Residue replacements in a minibinder against ribosomal protein uL30

The starting design is a 94-residue minibinder directed at large ribosomal subunit protein uL30 from Xanthomonadales. All structures and binding changes described here come from computational modelling rather than measurement.

Target sequence: MAKTKATAAKTIRVRLFKSINGCQERHRVSVRALGLRKLNDVRELVDSPSVRGLVNQVSYLVRIEESA

Starting design: SDERAERVDDLFAAAFQALAQYPDTMDGFEAELRRLIALVSGNPEMKRLAERFGRVMRARFDEARRAGREIDYDQRLMDDLGEIENGLLRLARQ

In silico complex, binder last:
Amino acid sequence: MAKTKATAAKTIRVRLFKSINGCQERHRVSVRALGLRKLNDVRELVDSPSVRGLVNQVSYLVRIEESA
Amino acid sequence: SDERAERVDDLFAAAFQALAQYPDTMDGFEAELRRLIALVSGNPEMKRLAERFGRVMRARFDEARRAGREIDYDQRLMDDLGEIENGLLRLARQ
């Protein structure tokens, strides 16, 4: 059970909930780097400091949802 | 052309996604970067931008590895990447 928890904590689900039109270029690149293209796209990503940093830069466009 | 610009954008994003998703290795990034460079090799200016993309990311990867950390996608790095992507897209469209 504990080992399964560590594996599950390795991913997060992210959603693009706001349009990237008109945002700064670095934020557009960050959203694209997360694998998000269209409004409401969802991607499951490794939960790592690097990925969290990308999400934090664009937290006004991208929302973290708890992985099931 | 618009088709070329779309393919350039896709390869740039795929390279970055590979490293962001698999931060312990450059393998996926390098594979996508090779495809990007091949696509743009006929334009020296675009080739320089694609090669700069590789140098910037490799330097940050090596720095992170030496520090025992993953790459920090700070504002300076993302500004550099945005400049590179914009340059590539602008040149691809003419």

The binder sits on the target through helix 1, helix 4 and the loop before helix 4. On helix 1, Asp9 and Asp10 form salt bridges with target Arg32, and Phe16 rests on target Val29 and Ala33. The loop hydrogen-bonds to target Ser48, Ser50 and Gln57. On helix 4, Met78 lies against target Val29 and Leu54, while Asp79 and Glu85 pair with target Arg26 and Arg28, respectively. Below, residues belong to the binder unless assigned to the target.

Round 1 changes Ala18 to Arg and Asn86 to Ala. Ala18 has no lasting target contact, whereas Asn86 hydrogen-bonds to target Glu25. Predicted affinity increases, and the variant becomes the running best. Ala86 stays against target Glu25 without the hydrogen bond, and Arg18 finds no steady partner. These contacts do not explain the gain, and neither replacement can be credited alone.

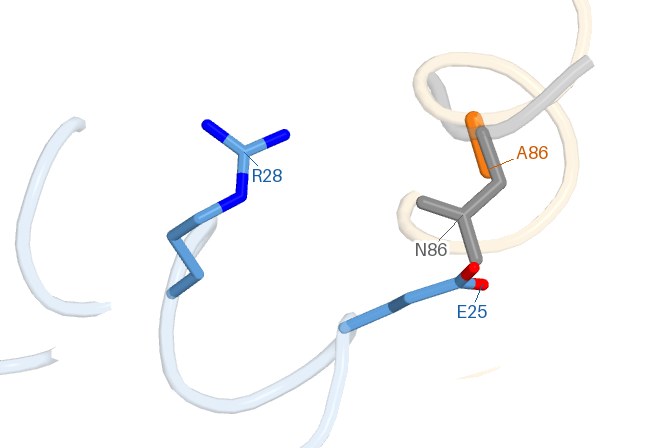
Asn86 to Ala, with the old side chain in gray, the new one in orange, and target Glu25 and Arg28 in blue. Only one of the repeated predictions is pictured each time, with dashes for its possible hydrogen bonds; the text goes by what most predictions agree on, which may be fewer bonds.

Round 2 changes Phe16, whose ring covers target Val29 and Ala33, to Gln. The replacement is predicted to be very harmful and is dropped. No reliable bound arrangement emerges, probably because a polar amide substitutes poorly for a ring on this nonpolar patch.

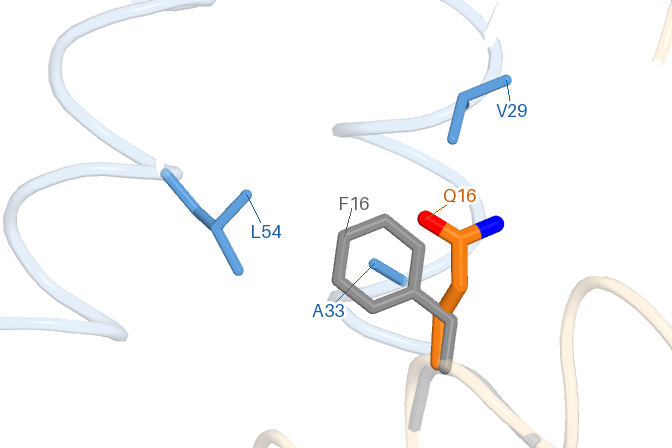
Phe16 to Gln, laid onto the earlier pose beside target Val29, Ala33 and Leu54.

Round 3 tests Glu70 to Pro in the loop, where the glutamate hydrogen-bonds to target Ser48 and Ser50. Predicted affinity decreases sharply, so the running best stands. The variant cannot be placed with confidence. Proline cannot supply those side-chain bonds and restricts the backbone, either of which may matter in this sequence background.

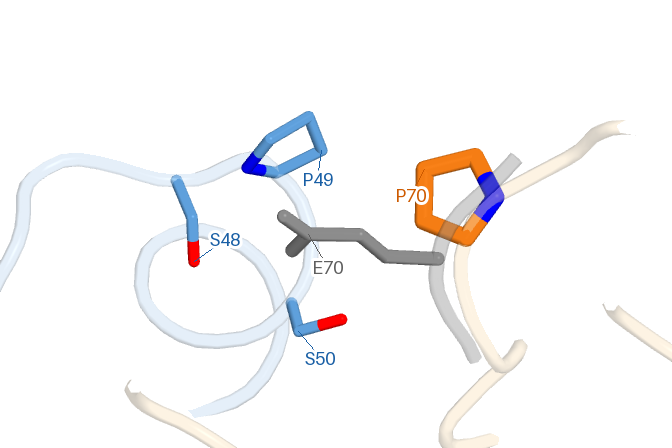
Glu70 to Pro, with target Ser48, Pro49 and Ser50.

Round 4 combines Glu6 to Ala with Glu70 to Leu. Glu6, on helix 1, grazes target Arg37, and Glu70 bonds to the target serines. The pair is predicted to be very harmful and is discarded. No dependable complex is obtained. Lost polar contacts may contribute, but the two effects cannot be separated.

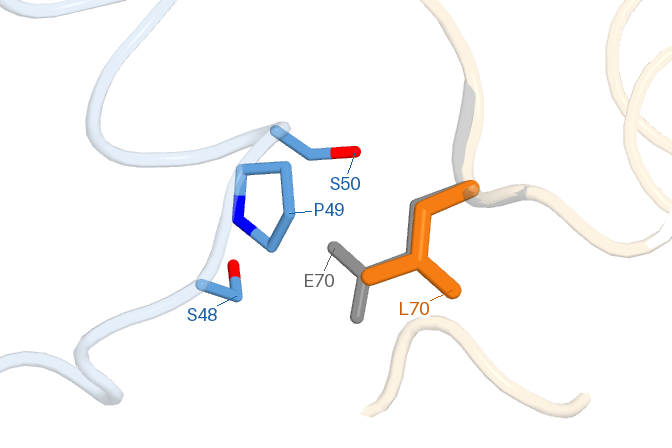
Glu70 to Leu, laid onto the earlier pose near target Ser48, Pro49 and Ser50.

Round 5 changes Glu85 to Ala. The glutamate forms a salt bridge with target Arg28 and lies against target Val29. Predicted affinity increases greatly, and the replacement joins the running best. Ala85 only brushes target Glu25, Arg28 and Val29. Holding a carboxylate beside the target's nonpolar Val29 and acidic Glu25 may cost more than the salt bridge returns.

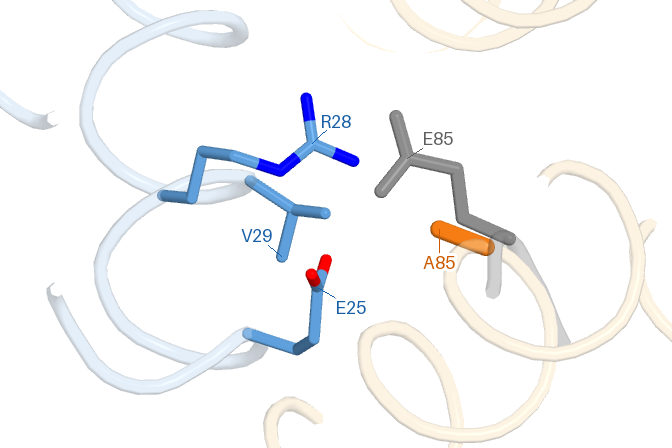
Glu85 to Ala, with target Glu25, Arg28 and Val29.

Round 6 changes Asp74, a loop residue in slight contact with target Gln57, to Asn. Predicted affinity is essentially unchanged, and Asp74 stays. The asparagine makes the same faint contact, suggesting that the charge matters little here.

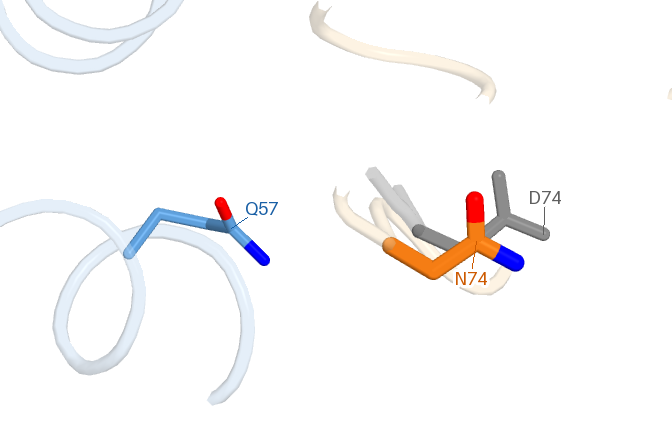
Asp74 to Asn, beside target Gln57.

Round 7 pairs Phe16 to Pro with Leu89 to Ile. Phe16 rests on target Val29 and Ala33, and Leu89, on helix 4, just reaches target Arg28. Predicted affinity decreases steeply, and neither is kept. The binder's placement becomes uncertain. Proline removes the ring and probably distorts helix 1, although the isoleucine may also contribute.

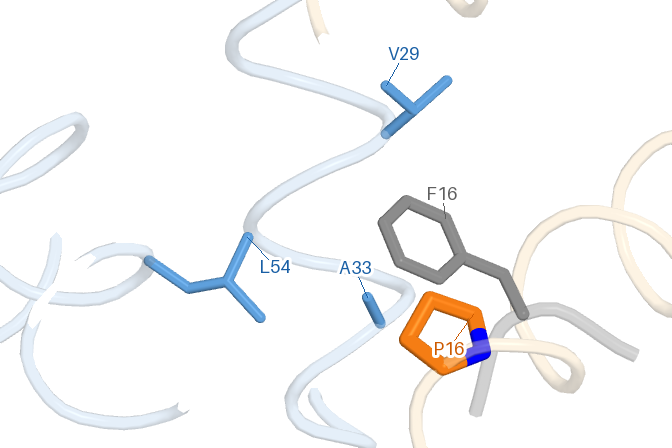
Phe16 to Pro, laid onto the earlier pose with target Val29, Ala33 and Leu54.

Round 8 tests Ala86 to His, where helix 4 meets target Glu25. The replacement is predicted to be harmless but brings no gain, so Ala86 remains. Histidine lies against the same glutamate, which suggests room for side chains of different sizes.

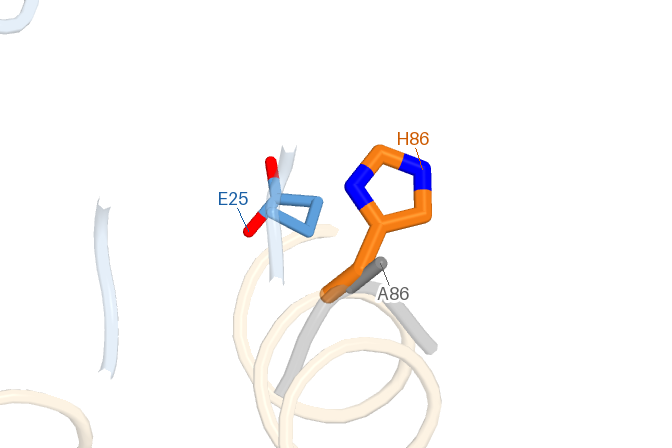
Ala86 to His, beside target Glu25.

Round 9 changes Ala13 to Glu and Gln21 to Asn on helix 1, where the original residues contact target Arg32 and Leu45, respectively. Predicted affinity decreases greatly, leaving the running best as it is. Glu13 forms salt bridges with target Arg32 and Arg37, but Asp10 loses its bridge to target Arg32. Gln17 trades packing against target Ala33 for a hydrogen bond to its backbone, and Asn21 only skims target Lys5 and Val46. The added acid may compete with existing pairings, though its share of the loss is unknown.

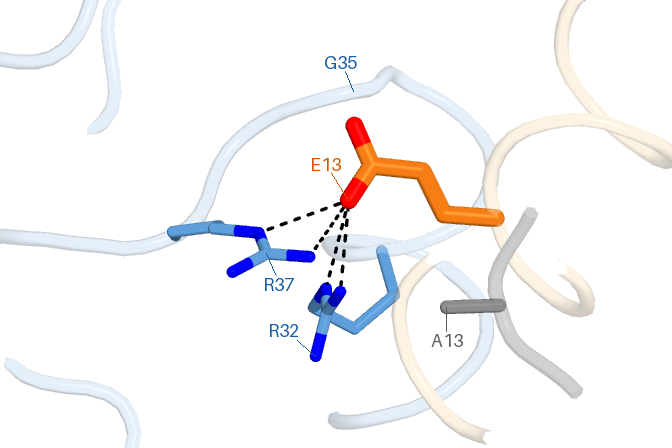
Ala13 to Glu, with target Arg32, Gly35 and Arg37.

Round 10 changes Gly82 to Arg, at a point where helix 4 lightly touches target Glu25, Arg26 and Val29. This is predicted to be very harmful and is not retained. No convincing complex forms. A long cationic side chain probably lacks room here and may be repelled by target Arg26.

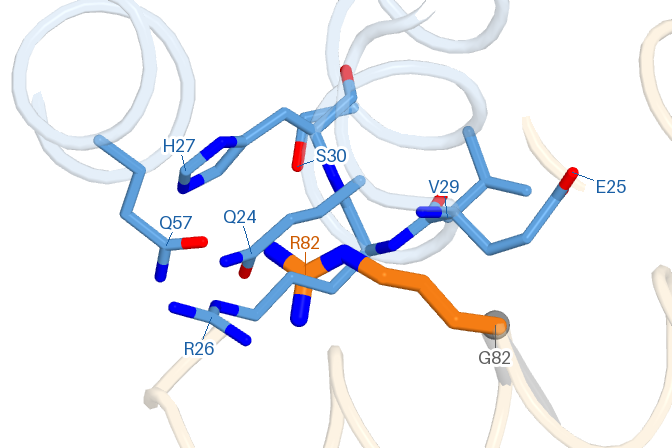
Gly82 to Arg, laid onto the earlier pose among target residues including Glu25, Arg26 and Val29.

Round 11 applies Glu70 to Pro to the present running best, in which Glu70 still hydrogen-bonds to target Ser48 and Ser50. Predicted affinity holds about level, and Glu70 is kept. Pro70 gives up those bonds and settles against target Pro49. The background differs from that of round 3 only by Glu85 to Ala, so a more favorable interface elsewhere may let the binder absorb the change.

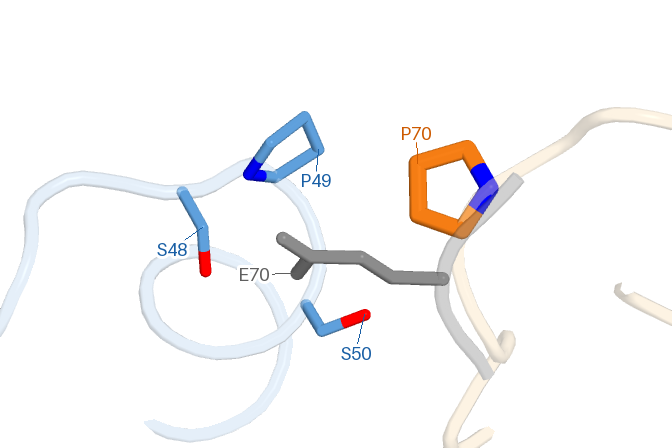
Glu70 to Pro, near target Ser48, Pro49 and Ser50.

Round 12 changes Leu89, which grazes target Arg28, to Phe. A large decrease in predicted affinity follows, and Leu89 stays. Phe89 has no persistent target contact. Losing so slight a contact does not explain the result; the ring might instead disturb the binder's own packing.

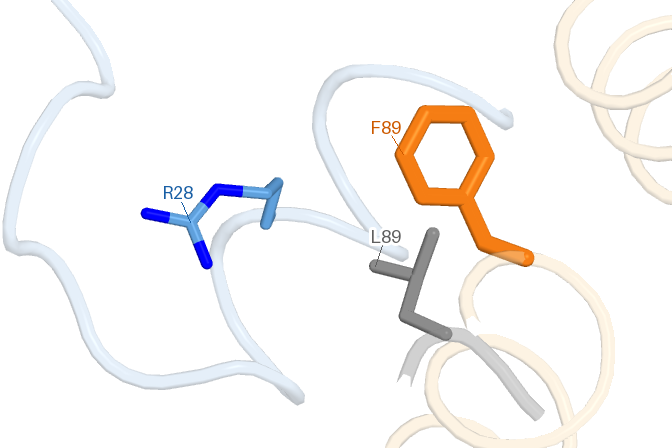
Leu89 to Phe, with target Arg28.

Round 13 tests Ala20 to Val on helix 1, where alanine only just reaches target Ala33, Val51 and Leu54. The replacement is predicted to be helpful and enters the running best. Val20 packs against target Leu54, and its extra methyl groups plausibly fill spare room at this nonpolar surface.

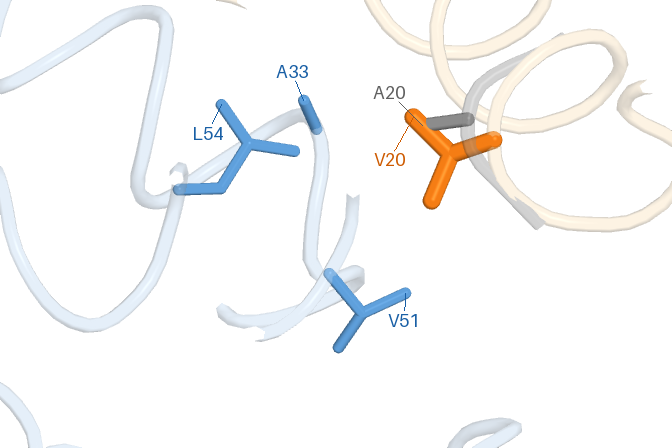
Ala20 to Val, with target Ala33, Val51 and Leu54.

Round 14 changes Gln75, which lies on helix 4 against target Arg26, to Asp. Predicted affinity scarcely moves, and Gln75 remains. Asp75 forms a salt bridge with that arginine, perhaps adding little because Asp79 already pairs with it.

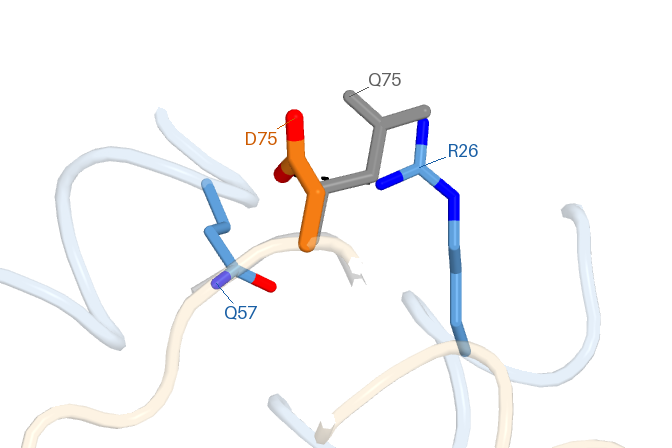
Gln75 to Asp, with target Arg26 and Gln57.

Round 15 combines Asp79 to Gln with Gly82 to Asn. Asp79 forms a salt bridge with target Arg26, and Gly82 skims target Glu25, Arg26 and Val29. Together they are predicted to be very harmful, and both are dropped. Asn82 presses on target Arg26 and Val29 and hydrogen-bonds to the arginine's backbone, while Gln79 has no steady partner. Glu70 and Ala86 lose their packing against target Ser50 and Glu25, respectively. The missing bridge, crowding at position 82, or both could be responsible.

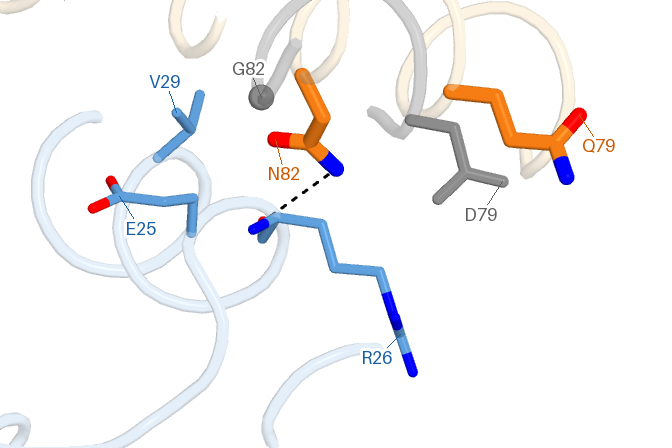
Gly82 to Asn and Asp79 to Gln, with target Glu25, Arg26 and Val29.

Round 16 changes Phe12, a helix 1 residue resting on target Val29, to Met. The replacement is predicted to be neutral and is not carried forward. Met12 makes no lasting contact, so this packing appears dispensable, possibly because Phe16 and Met78 cover the same valine.

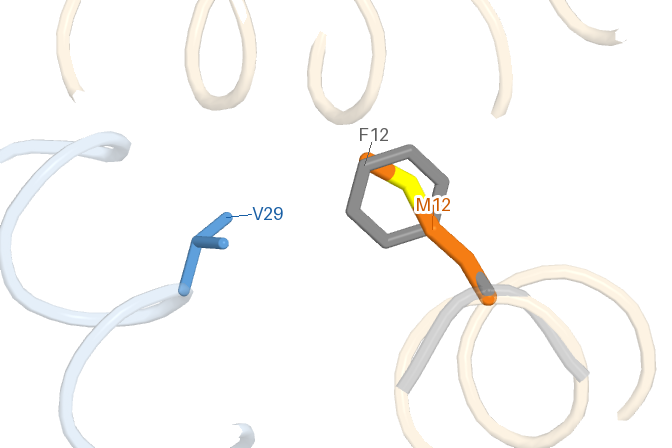
Phe12 to Met, beside target Val29.

Round 17 tests Asp9 to Trp. In the running best, Asp9 forms salt bridges with target Arg28 and Arg32. Predicted affinity decreases sharply, and Asp9 is retained. Trp9 lies across target Arg28, Val29 and Arg32, while Gln17 loses its packing against target Gly35. Added bulk apparently cannot make up for charge pairing on this basic surface.

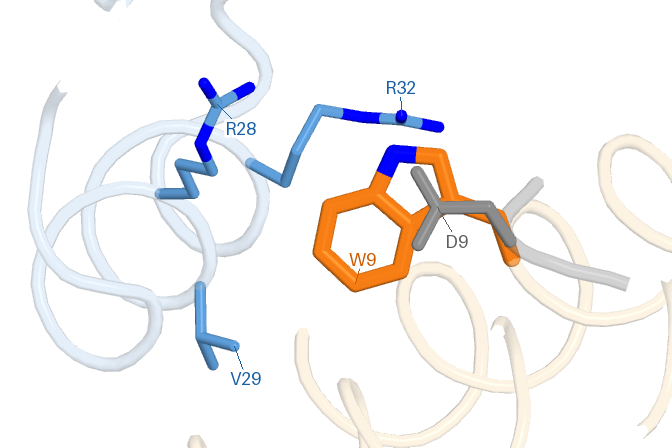
Asp9 to Trp, with target Arg28, Val29 and Arg32.

Round 18 changes Glu70 to Tyr and Met78 to Glu. Glu70 bonds to target Ser48 and Ser50, and Met78 nestles against target Val29, Ser30 and Leu54. Predicted affinity decreases greatly, and the variant is set aside. Tyr70 only grazes target Ser50, while Glu78 hydrogen-bonds to target Ser30 and contacts target Gln57. The hydrogen bonds from Gln17 to target Arg32 and from Tyr73 to target Gln57 disappear. Placing a charge on the nonpolar patch is a plausible cause, but neither replacement is tested alone.

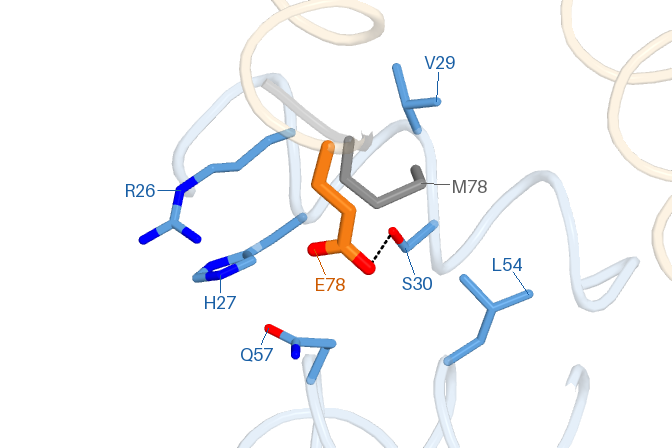
Met78 to Glu, among target residues including Val29, Ser30, Leu54 and Gln57.

The best design overall is that of round 13, which carries Ala18 to Arg, Ala20 to Val, Glu85 to Ala and Asn86 to Ala. Its predicted affinity is far higher than that of the start, and its interface is modelled with confidence.

Final design: SDERAERVDDLFAAAFQRLVQYPDTMDGFEAELRRLIALVSGNPEMKRLAERFGRVMRARFDEARRAGREIDYDQRLMDDLGEIAAGLLRLARQ

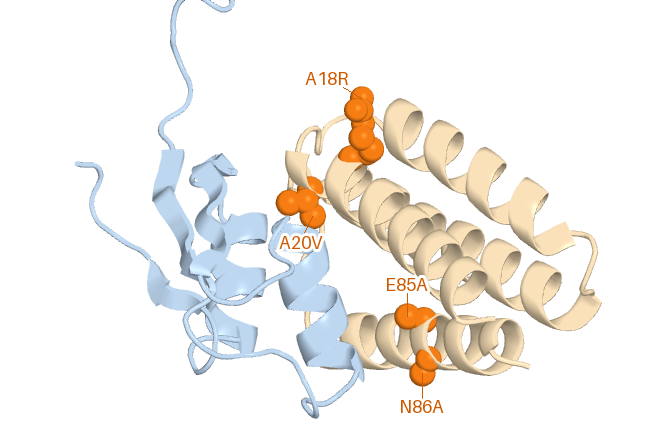
The final complex, with the target in pale blue, the binder in pale orange, and side chains that differ from the start as orange spheres.

The predictions favor a binder that covers the target's nonpolar Val29, Ala33 and Leu54 with hydrophobic side chains, here Phe16, Val20 and Met78. Around this patch, they favor acids facing the target's arginines: Asp9 most clearly, with Asp10 and Asp79 supported by their contacts and by combined replacements. Gln17 and the loop residues Glu70, Ile71 and Tyr73 add hydrogen bonds, although the need for Glu70 depends on the background. On helix 4, the predictions favor glycine at 82, alanine over glutamate at 85, and leucine over phenylalanine at 89, while positions 12, 74, 75 and 86 tolerate the alternatives tried. They argue against polar residues or proline at the hydrophobic center, bulk at position 82, and trading Asp9 for an aromatic ring, and they give no reason to add an acid merely to gain a salt bridge.